Scientist: A tryptophan in a target loop lies against all three CDRs of this nanobody. The target is proteasome subunit alpha type-7-1B from Pterygota, and both chains are numbered sequentially, without an antibody scheme.

Target: MSRFDESVNIYSDGHLLQVEYAQEAVRKGSTVGLRTKECVVLGVEKRAIDSLQIERTSRKIKKIDQHMAMTFAGLTADARVLVSRAQVEAQSHRLNFDRPASVEYITRYLARLKQTYTQSVARRPFGVSCLIGGFDEDGRPRLFQTDPSGIYYEWSANTTGRLGQTVNEYLEKNTAAISRTPDAASAMKHVVRALFTATSLDPASIELAVLRYWQPIEMVKPETLEYLLGVIKQEAVEEALTKAP

Starting nanobody: DVQLVESGGGLVQAGGSLRVSCAASGRTSSIYIMGWFRQAPGKEREFVAAINWKYGRAYYADSVKGRFTISRDSAKNTVYLQMNSLKPEDTAVYYCAAGVSRAKLLAGQEDTYDYWGQGTQVTVSS

This is the structural model for those sequences.
């Protein structure tokens, strides 16, 4: 009885506060992922940064392997650890098995690591939600999301972080159009529209990457982002003008 | 342990068609990917097309998409490159290549391929 009560007391102030900090850190960012038959698109919000930080060299979409990338919402320091661990594990997998790791393998590896930290009194949870996208050896596009507790799911489209409900509503309302998306350009447009509901329309506030089977990961150029945002803004204006009172 | 022999090169007029073949022998059960590269005089060797041996998925350089088709005959351990609507800039030595390591992930990079043929000349006259 008293040991159970003491265990609850040990957890109640420090550990619960750390869990709340982890969850709050995740809520402050926005990620979007979209899987189509031909590509996986990852998008992430970049928050405005104090002029004392060198943010232009800091990427939130990280290459895990040639076929796999990850982005995140939450604490950047924690994300850096998880990216490093995923990169090492992907290399180890290729050494041990002479083939690339599946997207689910890396996702499960990260999920198990997070579970270990969630269940340990001596460690705090990772304050990061991860979105992992890529292609398996057979050419199947894959998209997974892990939460701070280490639960993970596969998705055709997913969002996490700040105003995630608003972005999820966009994805749900457009499920049919998203599933019929024929190419990377259309997929990018859906992801940018989803982010548009939750963030500023500044190209510098967004990172976007496209993954295609057997091709290098494409980090979308600012010029292309500007073009996409312009198209989306014009469509929004046109939709407002045709919406009859 | 994999030997590659190209055939079918030659001279063709612009707008014409040509089919090159590459027969693989030796430890062919280890082949994961087969591809075609080309090298014009004074230029670096460049990727043309590749095919995943097990799944049959094909990939093309942008400069040949819609004009070239790569295919395989797994019973004969042979890969083909059908080249249509040929242009003078397609003139090059065409090399067949085979990769056996599934750890390599990018079809357009030369280090993905472990074995190379001697090449076959394709010349497109204007």
């Amino acid at each position: 009885m008293s040991r159970f009560d003491e265990s609850v007391n040990i957890y109640s102030d420090g550990h619960l506060l750390q869990v709340e900090y982890a969850q709050e850190a995740v809520r402050k960012g926005s990620t979007v992922g979209l899987r189509t038959k031909e590509c996986v698109v990852l998008g992430v919000e970049k928050r405005a940064i104090d002029s004392l930080q060198i943010e232009r060299t800091s990427r939130k979409i990280k290459k895990i392997d040639q076929h796999m990338a990850m982005t995140f919402a939450g604490l950047t320091a924690d994300a850096r650890v998880l990216v490093s661990r995923a990169q090492v594990e992907a290399q180890s997998h290729r050494l041990n098995f002479d083939r690339p790791a599946s997207v689910e393998y890396i996702t499960r590896y990260l999920a198990r690591l997070k579970q270990t930290y969630t269940q340990s009194v001596a460690r705090r949870p990772f304050g990061v939600s991860c979105l992992i996208g890529g292609f398996d050896e057979d050419g199947r596009p894959r998209l997974f999301q892990t939460d701070p507790s280490g639960i993970y799911y596969e998705w055709s489209a997913n969002t996490t972080g700040r105003l995630g409900q608003t972005v999820n509503e966009y994805l749900e309302k457009n499920t049919a159009a998203i599933s019929r998306t024929p190419d990377a350009a259309s997929a990018m447009k859906h992801v940018v529209r989803a982010l548009f509901t939750a963030t500023s329309l500044d190209p510098a506030s967004i990172e976007l990457a496209v993954l295609r089977y057997w091709q290098p990961i494409e980090m979308v150029k600012p010029e292309t982002l500007e073009y996409l945002l312009g198209v989306i803004k014009q469509e929004a204006v046109e939709e407002a003008l045709t919406k009859a009172p | 342990d994999v030997q590659l022999v190209e055939s079918g090169g030659g001279l063709v007029q612009a707008g014409g068609s040509l089919r090159v073949s590459c027969a693989a022998s030796g430890r062919t059960s280890s082949i994961y990917i087969m591809g075609w590269f080309r090298q014009a005089p004074g230029k670096e060797r460049e990727f043309v097309a590749a095919i995943n041996w097990k799944y049959g998925r094909a990939y093309y350089a942008d400069s040949v998409k819609g004009r070239f088709t790569i295919s395989r005959d797994s019973a004969k351990n042979t890969v083909y490159l059908q080249m249509n609507s040929l242009k003078p800039e397609d003139t090059a030595v065409y090399y067949c290549a085979a990769g056996v390591s599934r750890a390599k992930l990018l079809a357009g990079q030369e280090d993905t391929y472990d074995y190379w043929g001697q090449g076959t000349q394709v010349t497109v006259s204007s």

Colleague: That is target W214. All structures and outcomes here are model predictions, untested by experiment. Each round modifies the reference, meaning the best design so far.

Scientist: Take Y59R, in the binder's CDR2. The tyrosine rests against target Y213 and W214.

Colleague: It is predicted to bind much more tightly and becomes the reference. Arginine lies along target W214 and Q215, where its long, flexible side chain may fit better.

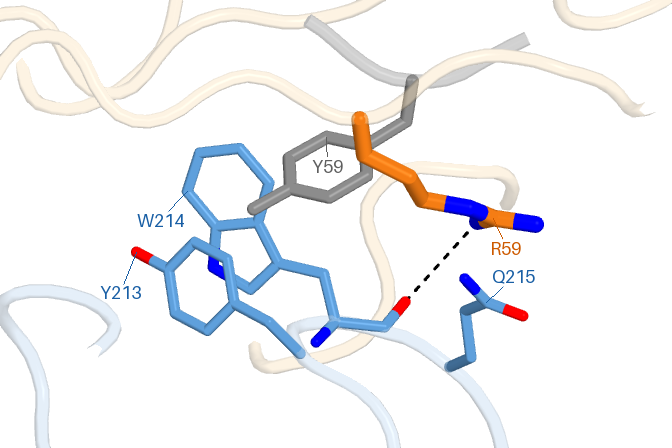
Y59R near target Y213, W214 and Q215, with the old side chain gray, the new one orange and target residues blue. Dashes in these pictures mark polar contacts in a single prediction; the discussion ignores those that don't recur across predictions.

Scientist: What about Y55F with A103L? In CDR2, Y55 touches target D138; in CDR3, A103 makes a backbone hydrogen bond to target R94.

Colleague: The calculation favors the pair, so both carry forward. Phenylalanine keeps the D138 contact, while leucine keeps the bond and packs against target R94, D98 and R99. That added packing may outweigh contacts lost by binder L105 and L106, though neither mutation is isolated.

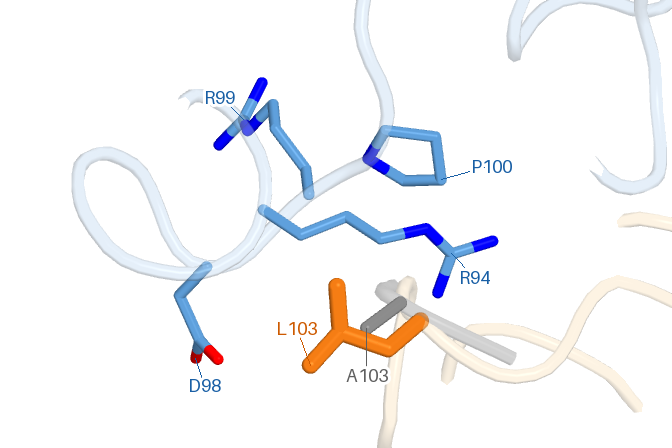
A103L beside target R94, D98, R99 and P100.

Scientist: And I33V with R59Y? I33, in CDR1, touches target W214. R59 now hydrogen-bonds to that residue's backbone and contacts target Q215.

Colleague: That is computed to be strongly unfavorable. Valine still reaches W214, but tyrosine retains only Q215, and binder Y32, N52 and R57 lose hydrogen bonds. Undoing Y59R probably explains much of it.

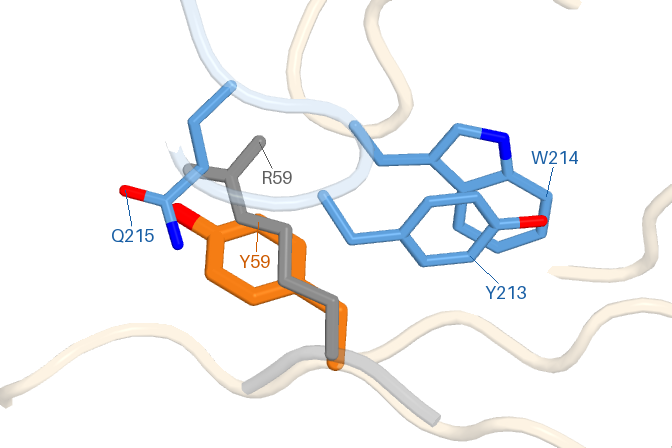
R59Y beside target Y213, W214 and Q215.

Scientist: Next come Y32K and I33K in CDR1. Both original residues touch target W214; Y32 also hydrogen-bonds to it and contacts target E137.

Colleague: Predicted binding is about the same, so the reference stays. K32 has no lasting contact, while K33 packs against W214, presumably through its hydrocarbon stem. The contacts don't explain why losing tyrosine costs so little.

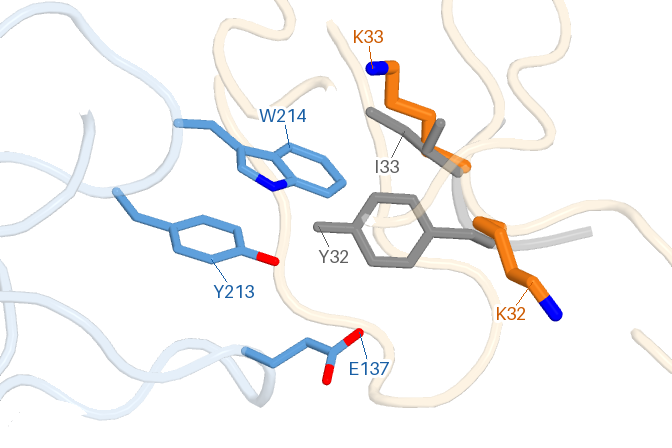
Y32K and I33K near target E137, Y213 and W214.

Scientist: How does N52R fare? This CDR2 asparagine hydrogen-bonds to target Y213 and the E137 backbone, and touches W214.

Colleague: The calculation strongly disfavors it and finds no reliable binding arrangement. Arginine probably cannot reproduce those short-range bonds in the available space.

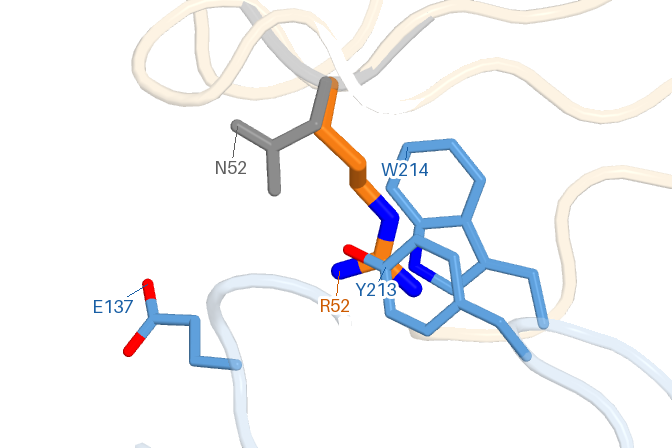
N52R, overlaid on the earlier design's pose, near target E137, Y213 and W214.

Scientist: Then N52T, replacing the same bonding asparagine, with A107G in CDR3? A107 touches target W214, and their backbones hydrogen-bond.

Colleague: Binding is predicted to be much weaker, with the nanobody's placement uncertain. Threonine may miss asparagine's partners, and glycine may loosen the loop; their effects can't be separated.

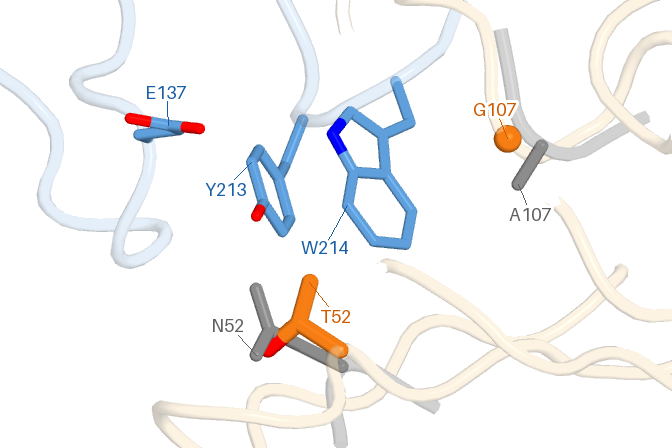
N52T and A107G near target E137, Y213 and W214.

Scientist: Consider R102K in CDR3. The arginine forms a salt bridge with target E137 and packs against target R99 despite their like charges.

Colleague: The calculation is essentially indifferent, and R102 stays. Lysine makes the same contacts, suggesting either positive side chain serves.

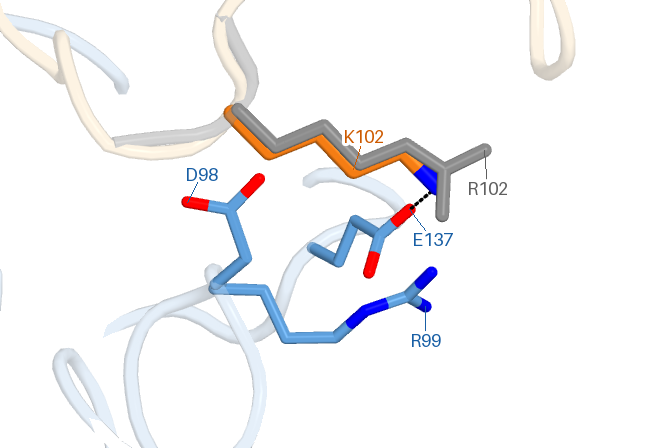
R102K beside target D98, R99 and E137.

Scientist: What of Y32H with L105E? Y32 contacts target E137 and W214, and L105, in CDR3, nestles against target Q66, H67 and P100.

Colleague: Together they are computed to be highly unfavorable. Histidine makes no stable contact. Glutamate gains a salt bridge to target R94 and a backbone bond to Q66, but loses H67, while binder R57 and R59 lose hydrogen bonds. Since Y32 was replaceable earlier, charge at 105 is the likelier problem.

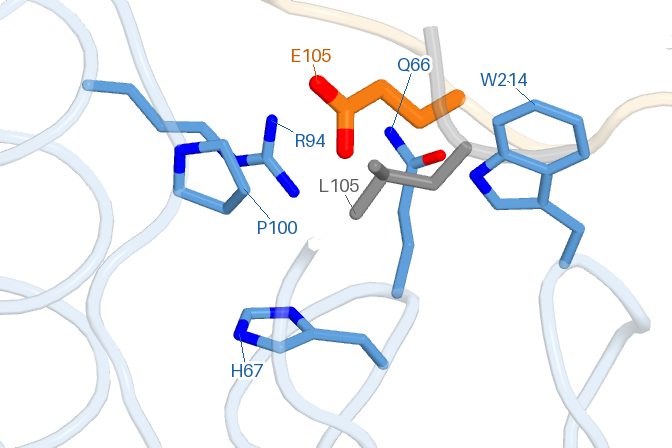
L105E among target Q66, H67, R94 and P100.

Scientist: And A50D with L105F? A50, in CDR2, touches target W214, while L105 has those same three target neighbors.

Colleague: This variant is predicted to bind far more weakly, and no dependable pose emerges. Burying aspartate against tryptophan could be costly, as could crowding by phenylalanine.

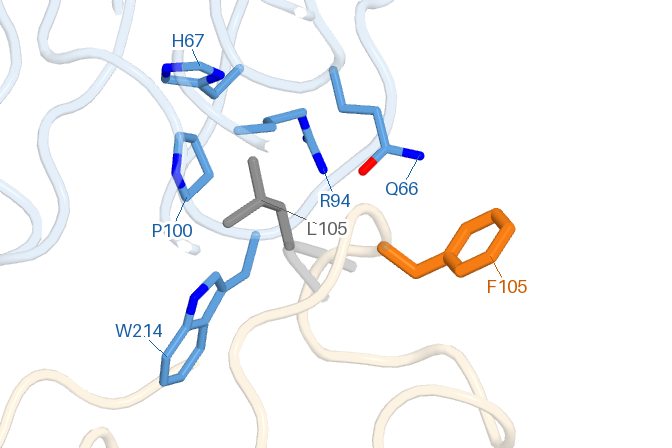
L105F, overlaid on the earlier design's pose, near target Q66, H67, R94 and P100.

Scientist: What happens with R102Q, at the arginine bridging to target E137?

Colleague: It is strongly disfavored by the calculation. Glutamine still touches target R99, but the salt bridge disappears, as does binder R59's hydrogen bond to target W214. Given lysine's result, the positive charge appears to matter more than any repulsion from R99.

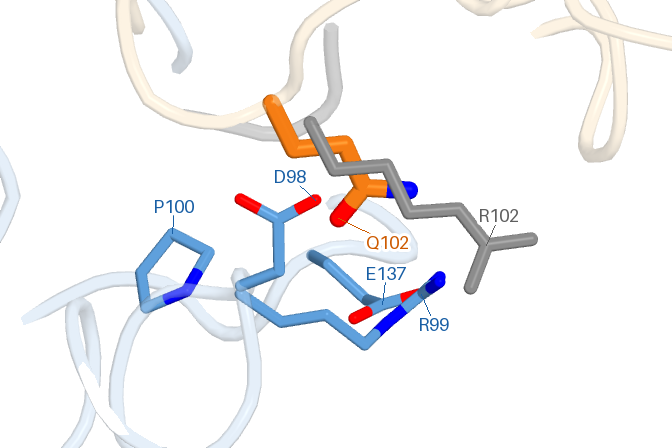
R102Q beside target D98, R99 and E137.

Scientist: Now I33F with R57N. I33 touches target W214. R57, in CDR2, hydrogen-bonds to the backbones of target K37 and G139, and packs against G139 and Y213.

Colleague: The prediction is much weaker binding. Phenylalanine still meets W214, but asparagine keeps only Y213. Binder Y32 shifts from target W214 toward E137, and binder N52 loses its E137 bond. Extra bulk at 33 or shorter reach at 57 could be responsible.

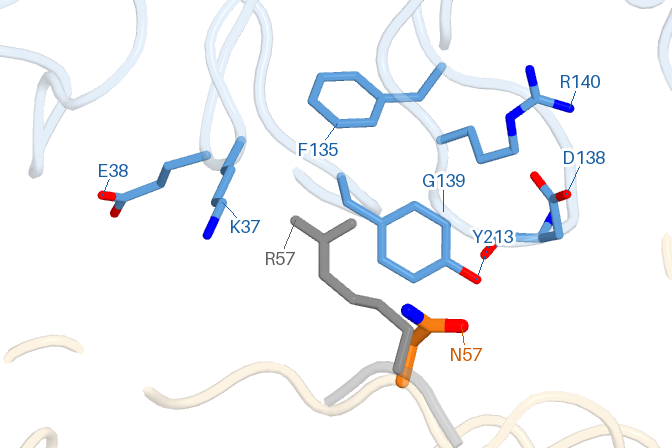
R57N near target K37, G139 and Y213.

Scientist: How about N52F with R102K? N52 bonds to target E137 and Y213, and R102 pairs with E137.

Colleague: That combination is computed to be very unfavorable, without a trustworthy pose. R102K alone was neutral, which points to phenylalanine, bulky and unable to make asparagine's bonds.

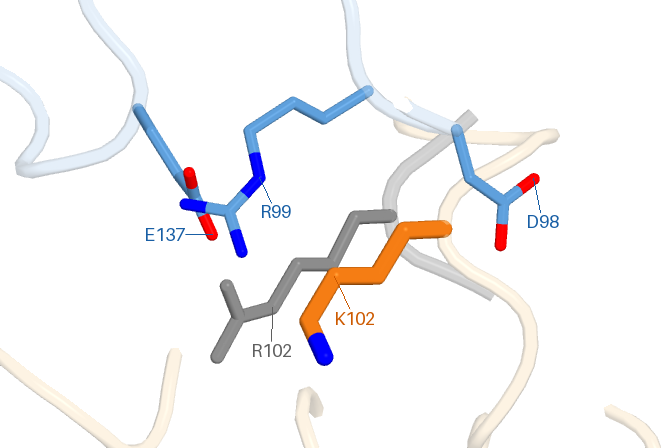
R102K, overlaid on the earlier design's pose, near target D98, R99 and E137.

Scientist: Take I33K, R57K, L105I and D111E together. On the target, I33 touches W214; R57 meets K37, G139 and Y213; and L105 meets Q66, H67 and P100. D111, in CDR3, has no persistent partner.

Colleague: This design is predicted to bind more tightly and becomes the reference. K33 keeps W214, K57 packs against G139 and Y213 without the hydrogen bonds, I105 keeps Q66 and H67, and E111 remains unengaged. Binder L106 regains target Q66, but the contacts don't clearly explain the gain or single out a mutation.

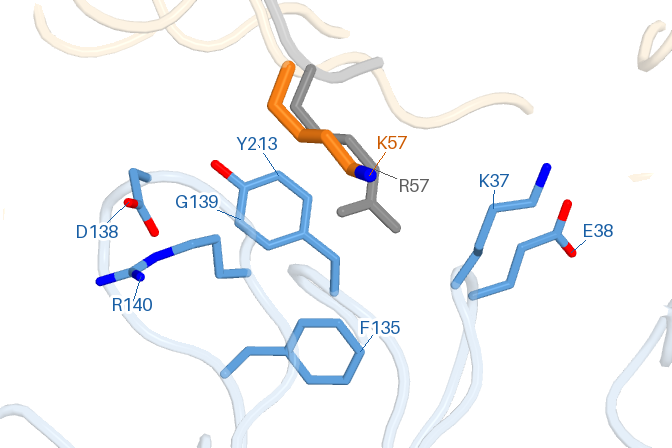
R57K near target K37, G139 and Y213.

Scientist: And Y32M, K33L, N52R and I105F? The first three original residues touch target W214, with Y32 and N52 also supplying hydrogen bonds; I105 touches target Q66 and H67.

Colleague: The calculation heavily disfavors the set and cannot settle on a placement. N52R did that alone earlier, so it may be sufficient here.

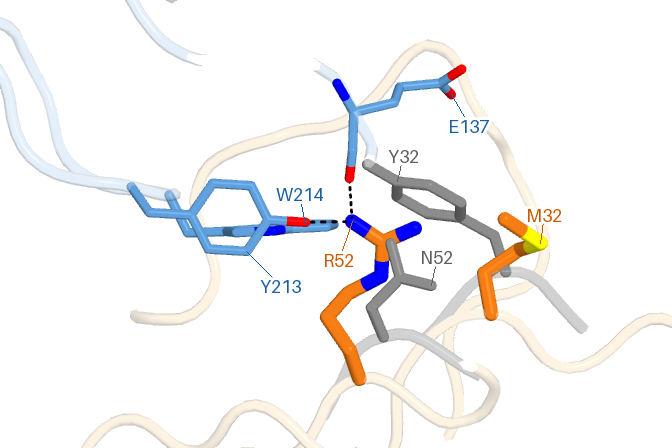
N52R and Y32M near target E137, Y213 and W214.

Scientist: What about F55Y with I105L? F55 lies against target E137 and D138, and I105 against target Q66 and H67.

Colleague: Predicted binding hardly changes, so the reference stands. Tyrosine keeps both contacts, and leucine trades Q66 for target P100. These similar side chains seem interchangeable.

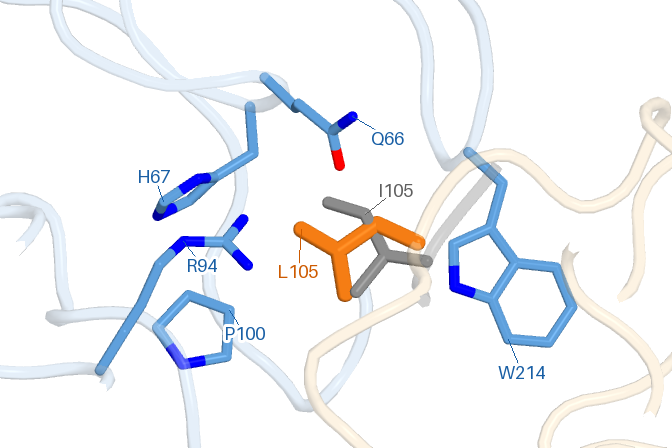
I105L among target Q66, H67, R94 and P100.

Scientist: Which design comes out best overall?

Colleague: The one carrying I33K, Y55F, R57K, Y59R, A103L, L105I and D111E. It is predicted to bind much more tightly than the start, with a confidently modelled interface.

Final nanobody: DVQLVESGGGLVQAGGSLRVSCAASGRTSSIYKMGWFRQAPGKEREFVAAINWKFGKARYADSVKGRFTISRDSAKNTVYLQMNSLKPEDTAVYYCAAGVSRLKILAGQEETYDYWGQGTQVTVSS

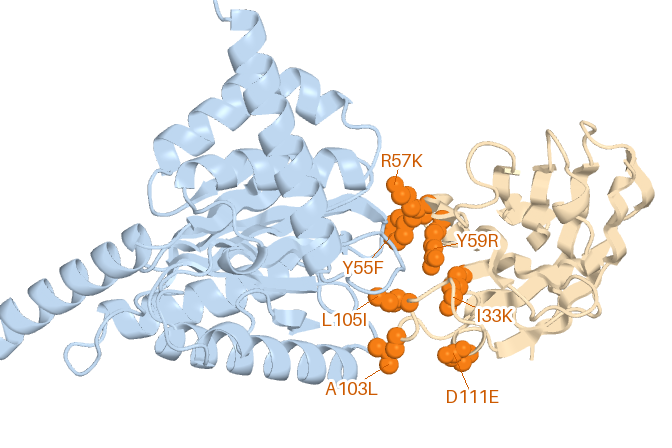
The final complex, with the target pale blue, the binder pale orange and side chains that differ from the start as orange spheres.

Scientist: So what does this target want?

Colleague: The predictions favor surrounding target W214, with binder N52 hydrogen-bonding beside it and R59 and A107 bonding to its backbone. They favor a positive residue at binder 102 for target E137, and aliphatic side chains at 103 and 105 for the patches around target R99 and H67. Either tyrosine or phenylalanine suits 55, and 57 appears to prefer a long, positive side chain.

Avoid replacing N52, neutralizing 102 or restoring tyrosine at 59. Aspartate at 50, glycine at 107, and glutamate or phenylalanine at 105 also look risky, though they appear only in combinations.